User: The target is Host attachment protein: MPNTWVLVADSSRARIFSADSLTSPLTEFRTLVHPEGRQHEQDITSDLPGSQAGQDGRHHAVSSETDPKKTEAINFAKTISDYLEESINKHSYTRLVVVAAPAFLGLLREHMRPESSKRVTLELNKDLTQHSTDDIRQHLPQRLPDKAS

The starting minibinder is: SEEERERLRKIIEEVIRILSDALPEEAKSFEKLRNLENLEDVRFAVEIYVKVYGKVPEKVRERLREVLQ

This is the structural model for those sequences.
């Protein structure tokens, strides 16, 4: 029996739904939540303002250009990707529909493993994470696209 | 049949080209149409792309209908 999963995600949350047939309603069965929403503020304020910056040149030439929000979004995309790939190993889905906010869809695409990527039958660049299950279903085709094995 | 699969592949590539010209920022998503293995699913996916993105001119929509006949 084909099992389609629908992933609806942004950089903070991923909601995962199943559809038992290509025309069935969606059933939400999993939510993944990004755990580190506040880390960058504490990094900025964890040291006293003058104790590092005013001391000497030895704390240095830090050349890291990494944006903490982007790093956390990448980590979340990797977490989602790992979950999707592990679920293939358990034969949990044969088809995947991906619905994600614009920038996050790109990150998911970059980090999705090959076997998961091959199962993607539809990508929608739309942030529906705040929508009800019925509203999400209405944004999808009446018949979910099929990938023959 | 192999002939039907090749015909489908040619249709899919033309649809990708038409959509990508009309909506270049979404072109990477349209490449996933290559994963579809029947014409009816391509028609459904195209309907949703036209509906969701809302900026496909009528002339382009007519061209898509002609290709997907």
């Amino acid at each position: 029996m084909p099992n389609t999963w629908v992933l609806v995600a942004d950089s903070s949350r991923a909601r995962i739904f199943s559809a038992d047939s290509l025309t069935s309603p969606l059933t939400e069965f999993r939510t993944l939540v990004h755990p580190e929403g506040r880390q960058h503020e504490q990094d900025i304020t964890s040291d006293l303002p003058g104790s590092q910056a005013g001391q000497d040149g030895r704390h240095h030439a830090v050349s890291s250009e990494t944006d903490p929000k982007k790093t956390e979004a990448i980590n979340f995309a990797k977490t989602i990707s790992d979950y999707l790939e592990e679920s293939i190993n358990k034969h949990s889905y044969t088809r995947l529909v991906v619905v994600a906010a614009p920038a996050f869809l790109g990150l998911l695409r970059e980090h999705m493993r090959p076997e998961s990527s091959k199962r993607v039958t539809l990508e929608l660049n739309k942030d529906l994470t705040q929508h009800s299950t019925d509203d999400i279903r209405q944004h999808l085709p009446q018949r979910l696209p099929d990938k023959a094995s | 049949s192999e002939e039907e699969r090749e015909r489908l592949r040619k249709i899919i590539e033309e649809v990708i080209r038409i959509l990508s010209d009309a909506l270049p920022e979404e072109a990477k998503s349209f490449e996933k149409l290559r994963n579809l293995e029947n014409l009816e699913d391509v028609r459904f996916a195209v309907e949703i792309y036209v509906k969701v993105y809302g900026k496909v001119p009528e002339k382009v929509r007519e061209r898509l209908r002609e290709v997907l006949q």

Every structure and outcome here is computed, not measured.

The binder's loop residue Glu26 rests against and hydrogen-bonds to target Asn125. Would Glu26→Asp bind any differently?

Model: No, predicted binding is essentially unchanged, so the starting design remains the baseline. The shorter aspartate loses the packing but keeps the hydrogen bond, which may be enough.

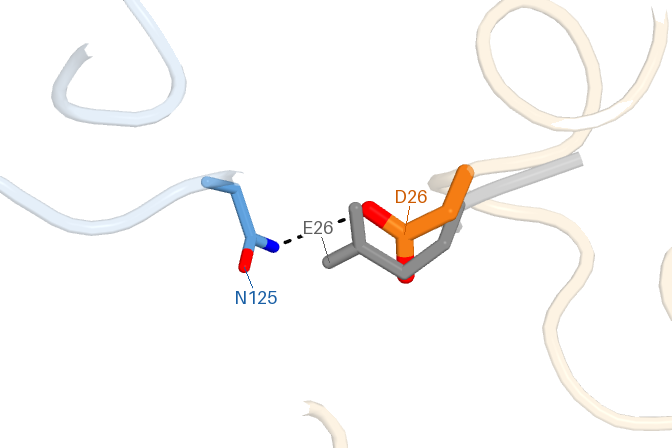
Glu26→Asp beside target Asn125, with the old side chain gray, the new one orange and the target blue. The close-ups each come from a single predicted structure, whose polar contacts are dashed; a bond that most other predictions lack is treated as absent in the text.

User: I need a binder at least as good as the baseline. Asn35, in its second helix, hydrogen-bonds to the backbone of target Val120. Does Asn35→Trp clear that bar?

Model: No, it is predicted to fall short. The variant has no reliable placement on the target, possibly because a bulky ring cannot reproduce the small amide's bond.

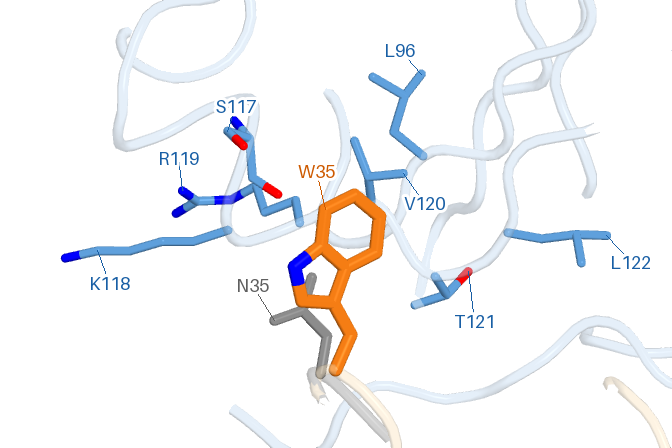
Asn35→Trp laid onto the baseline pose, near target Ser117, Lys118 and Val120.

User: Asp41, in the binder's third helix, forms a salt bridge with target Arg143, touches Pro145 and Asp146, and hydrogen-bonds to the latter's backbone. What is your verdict on Asp41→Thr?

Model: Unfavourable; predicted binding goes down, and the docking becomes uncertain. Losing the salt bridge probably outweighs any relief from repulsion by target Asp146.

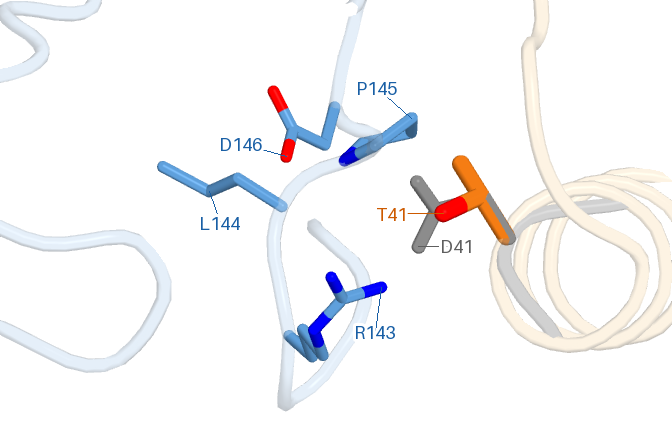
Asp41→Thr laid onto the baseline pose, near target Arg143, Pro145 and Asp146.

User: Binder Asp21, in the first helix, makes no lasting contact; Lys28, in the second, touches target Arg109; Phe44, in the third, touches target Arg143. Would Asp21→Glu, Lys28→Arg and Phe44→Leu together alter binding?

Model: Yes, this variant is predicted to bind far more strongly and becomes the baseline. Glu21 still has no regular partner, Arg28 lies against target Arg109 despite their shared charge, and Leu44 meets target Arg143. Such similar contacts do not explain the gain, and this variant alone cannot assign it to one change.

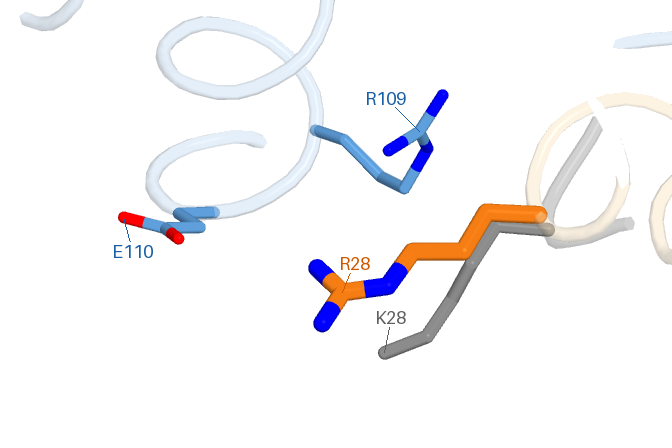
Lys28→Arg beside target Arg109 and Glu110.

User: Tyr49, in the binder's third helix, sits against target Leu122 and Leu124 and hydrogen-bonds to the Glu123 backbone. Does Tyr49→Trp at least match the baseline?

Model: No, it falls far short in the predictions, with no dependable bound arrangement. Tryptophan is larger and lacks the hydroxyl, so it probably cannot fit this strand and bond to it as tyrosine does.

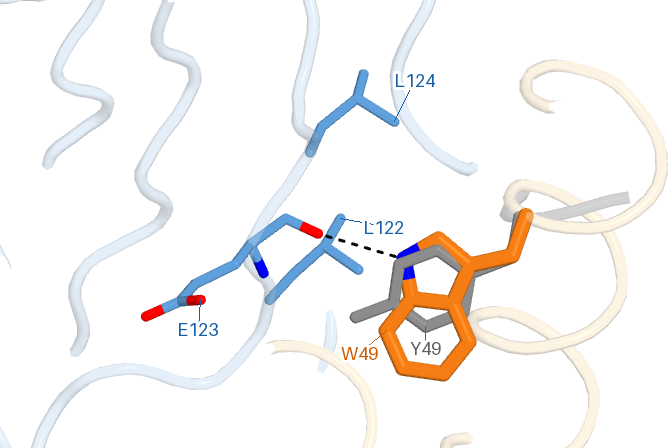
Tyr49→Trp beside target Leu122, Glu123 and Leu124.

User: Ser29, in the binder's second helix, hydrogen-bonds to target Arg109 and Glu123. In the third, Lys51 grazes target Gln138, while Tyr53 touches target Asn125 and bonds to its backbone. How do you judge Ser29→Phe, Lys51→Glu and Tyr53→Thr together?

Model: Very unfavourable; predicted binding drops sharply, and no trustworthy pose emerges. Phenylalanine may crowd serine's polar site, but the three effects cannot be separated.

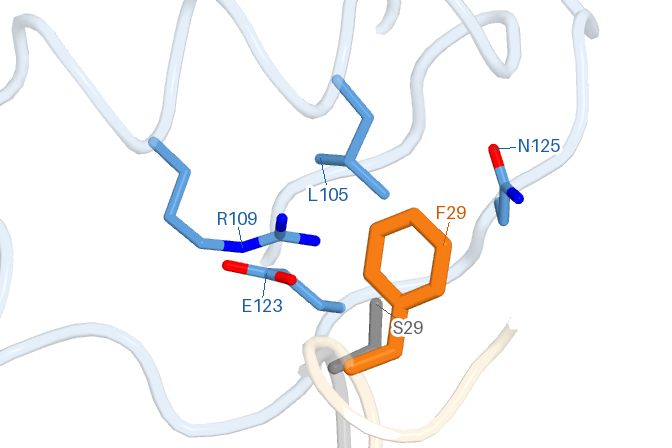
Ser29→Phe laid onto the baseline pose, near target Arg109 and Glu123.

User: Ile48, in the binder's third helix, nestles against target Leu124, Leu140 and Pro141. Would Ile48→Phe make a difference?

Model: Yes, modelled binding is stronger, and the change joins the baseline. The ring keeps those partners and reaches target Leu122, probably filling the hydrophobic patch better. Elsewhere, binder Leu44 gains contact with target Pro141, while binder Tyr49 loses target Leu124.

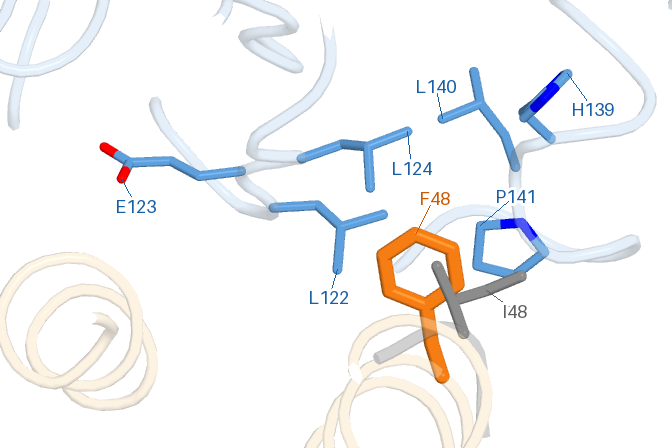
Ile48→Phe among target Leu122, Leu124, Leu140 and Pro141.

User: One helical turn along, binder Val52 touches target Leu124. Does Val52→Thr meet the baseline's standard?

Model: Yes, it roughly matches it in the predictions, and valine stays. The similarly sized but more polar threonine only brushes that leucine, suggesting this contact contributes little.

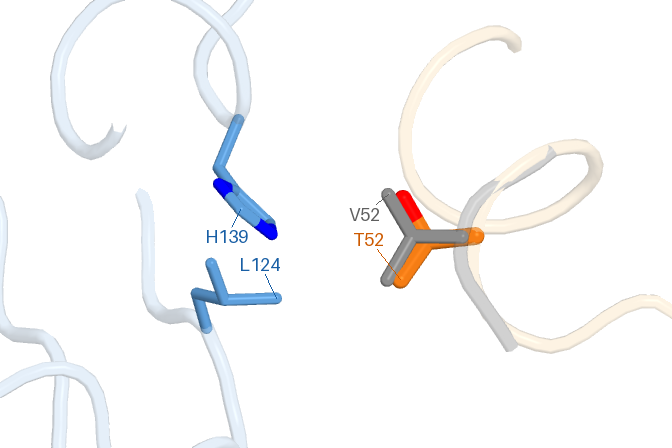
Val52→Thr near target Leu124 and His139.

User: Binder Arg28 lies against target Arg109. What verdict does the reversal Arg28→Lys get?

Model: Strongly unfavourable; computed binding falls a long way, so arginine stays. Lysine still touches target Arg109, leaving the loss unexplained by contacts. The result does suggest that Arg28 contributes to the earlier three-change gain.

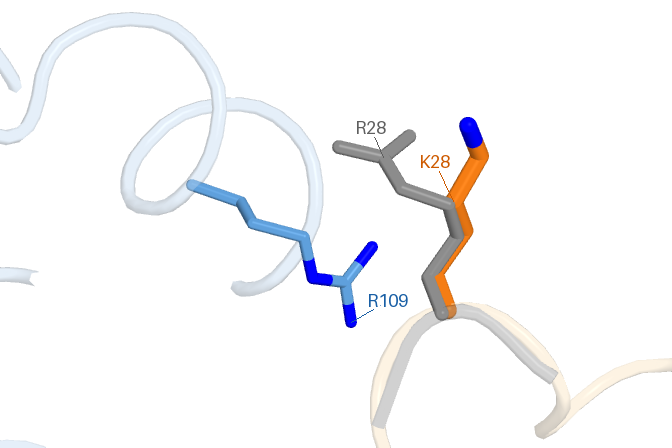
Arg28→Lys beside target Arg109.

User: Binder Tyr53 leans on target Asn125 and hydrogen-bonds to its backbone. Would Tyr53→His bind differently?

Model: Yes, it is expected to bind more strongly, and it becomes the baseline. His53 has no persistent target contact, while binder Glu37 gains a hydrogen bond to the backbone of target Ala148. The smaller ring may let the binder settle differently, though the contacts give no clear explanation.

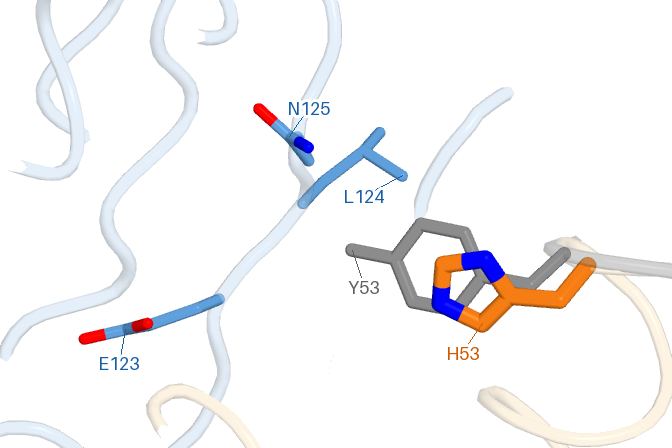
Tyr53→His near target Leu124 and Asn125.

User: Leu36, in the loop between the binder's second and third helices, rests on target Thr121. Is Leu36→Arg at least as good as the baseline?

Model: No, it is predicted to be far worse, and its position on the target is uncertain. A long, charged side chain probably suits this spot less well than compact, nonpolar leucine.

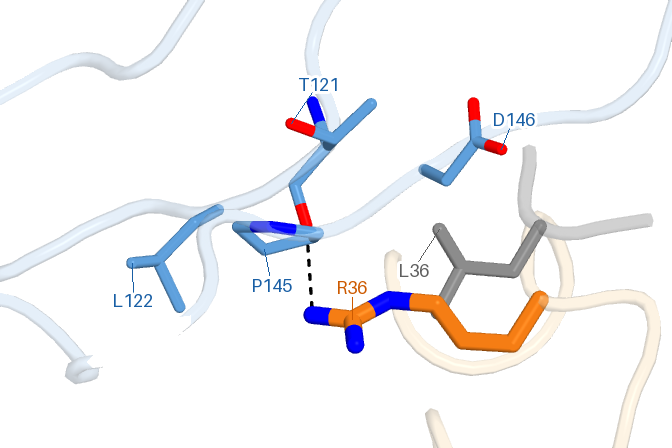
Leu36→Arg near target Thr121, Leu122 and Pro145.

User: Binder Phe48 covers target Leu122, Leu124, Leu140 and Pro141. What is the verdict on Phe48→Val?

Model: Unfavourable; predicted binding goes down. Valine keeps target Leu124 and Pro141 but loses Leu122 and Leu140, so it is probably too small to fill the patch.

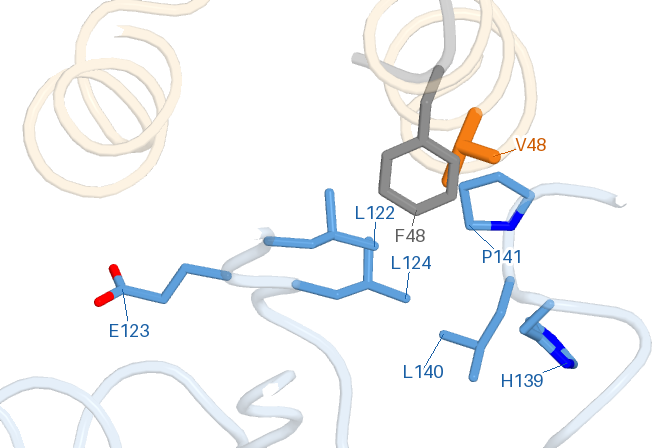
Phe48→Val among target Leu122, Leu124, Leu140 and Pro141.

User: Binder Arg28 touches target Arg109, binder Asp41 pairs with target Arg143, and binder Leu44 contacts target Pro141, Arg143 and Pro145. Would Arg28→Asn, Asp41→Asn and Leu44→Phe together affect binding?

Model: Yes, predicted binding is far weaker, and the binder shifts. Asn28 still touches target Arg109, Asn41 keeps the bond to target Asp146's backbone without the salt bridge, and Phe44 loses both prolines. The lost charge and packing could both matter, but no change is isolated.

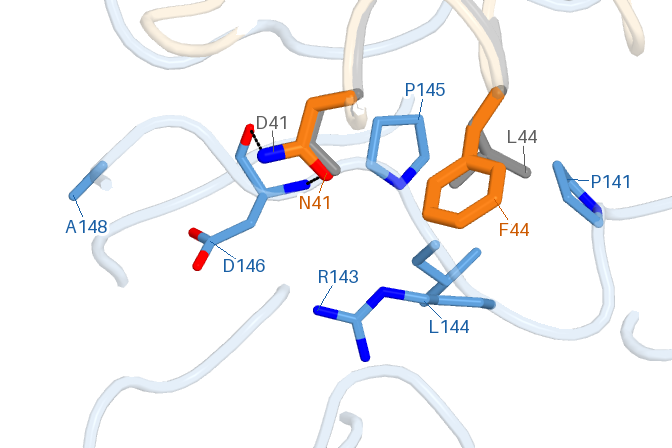
Asp41→Asn and Leu44→Phe near target Pro141, Arg143, Pro145 and Asp146.

User: Binder Arg28 and its neighbour, target Arg109, are both positive. Does Arg28→Glu hold up against the baseline?

Model: Yes, the predictions put it about level, and arginine stays. Glutamate keeps the packing and forms a salt bridge with target Arg109. Since opposite charges fare alike while lysine fares far worse, charge alone cannot explain this position.

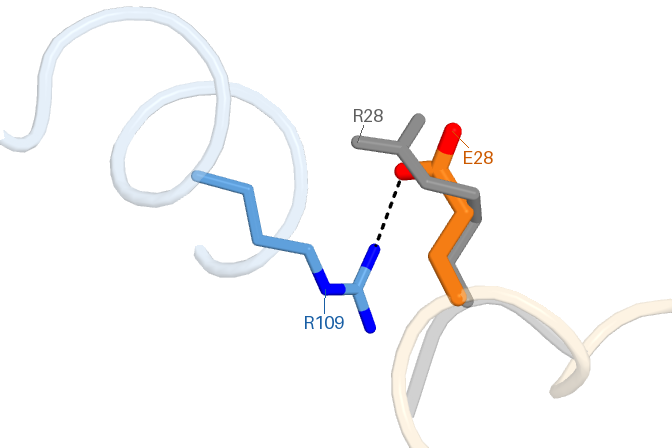
Arg28→Glu beside target Arg109.

User: Binder Asp41 engages target Arg143, Pro145 and Asp146. How do you rate Asp41→Gln?

Model: Very unfavourable; modelled binding falls steeply. Glutamine still bonds to target Asp146's backbone but loses the Arg143 salt bridge and the Pro145 contact. As with threonine, the missing negative charge is the likely cause.

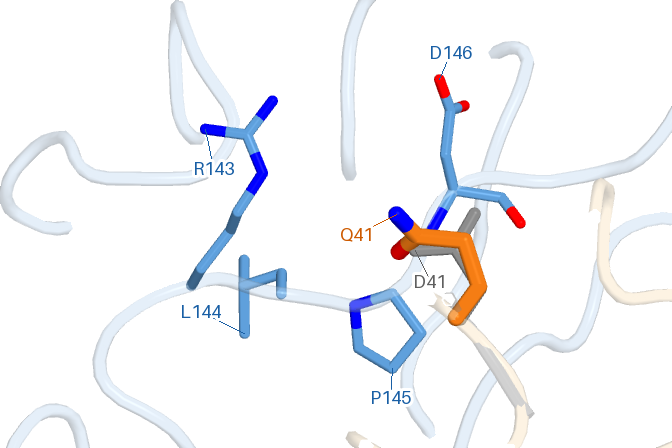
Asp41→Gln near target Arg143, Pro145 and Asp146.

User: Binder Ser29 bonds to target Arg109 and Glu123. Lys32, on the same helix, touches target Val120 and forms a salt bridge with Glu123. Binder Leu44 rests on target Pro141, Arg143 and Pro145. Would Ser29→Tyr, Lys32→His and Leu44→Trp together make a difference?

Model: Yes, binding is expected to be far weaker, and the binder cannot be placed reliably. Three rings may crowd the interface and disrupt its polar bonds, but their individual shares are unknown.

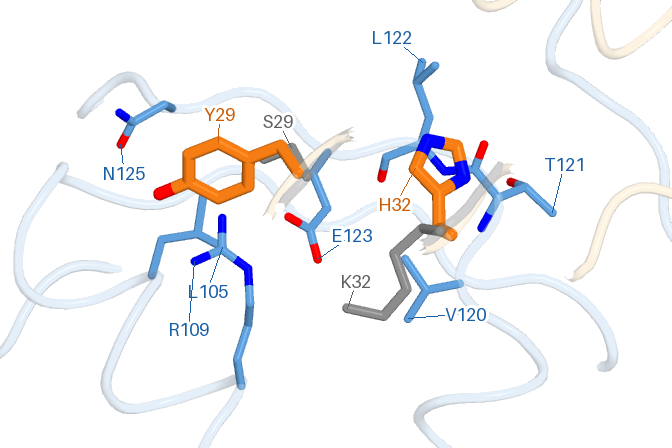
Lys32→His and Ser29→Tyr laid onto the baseline pose, near target Arg109, Val120 and Glu123.

User: With binder Ser29 bridging target Arg109 and Glu123, does Ser29→Asn alone clear the bar?

Model: No, it is predicted to fall far short. Asparagine bonds to target Arg109 but merely touches Glu123, and binder Glu26 loses its bond to target Asn125. Serine's small hydroxyl seems better suited to serving both partners.

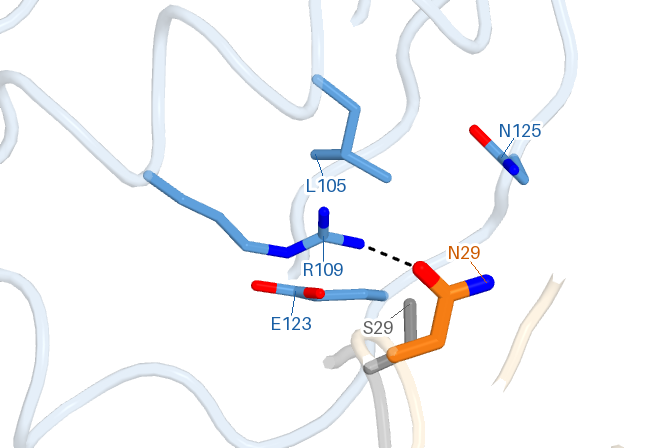
Ser29→Asn near target Arg109, Glu123 and Asn125.

User: Binder Leu44 sits against target Pro141, Arg143 and Pro145. What verdict would you give Leu44→Ala?

Model: Strongly unfavourable; computed binding drops a long way. Alanine makes no lasting target contact, probably because its methyl group cannot reach this loop.

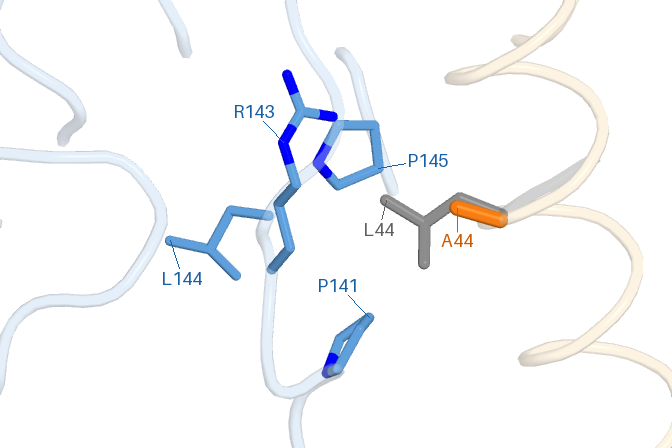
Leu44→Ala near target Pro141, Arg143 and Pro145.

User: Which design is best overall, and what does this target want?

Model: The best carries Asp21→Glu, Lys28→Arg, Phe44→Leu, Ile48→Phe and Tyr53→His. It is predicted to bind far better than the start, with a confidently modelled interface. Its sequence is: SEEERERLRKIIEEVIRILSEALPEEARSFEKLRNLENLEDVRLAVEFYVKVHGKVPEKVRERLREVLQ

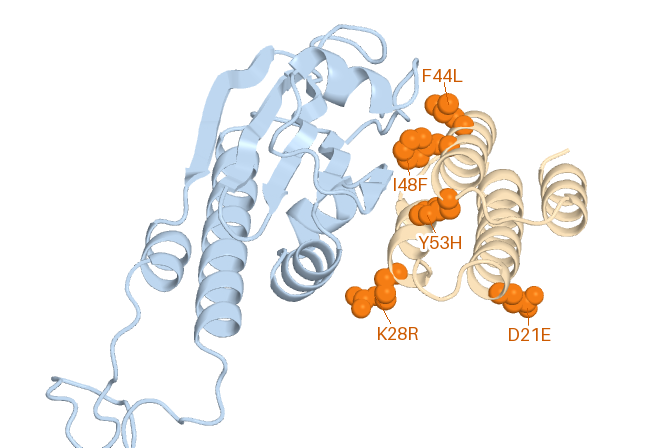
The final complex, with the target pale blue, the binder pale orange and the side chains that differ from the start as orange spheres.

On the binder's third helix, the predictions favour phenylalanine at 48 over the target's Leu122, Leu124, Leu140 and Pro141 patch, tyrosine at 49 bonding to target Glu123's backbone, leucine at 44 against the target's prolines, and negative aspartate at 41 facing target Arg143.

Elsewhere on the binder, they favour small, polar serine at 29 between target Arg109 and Glu123, asparagine at 35 for backbone bonding, nonpolar leucine at 36, and arginine or glutamate over lysine at 28. Positions 26 and 52 tolerate the conservative changes tried, and histidine outdoes tyrosine at 53 without a lasting contact.

They argue against shrinking binder positions 44 or 48, neutralising 41, putting arginine at 36, and adding bulk at 29, 35 or 49.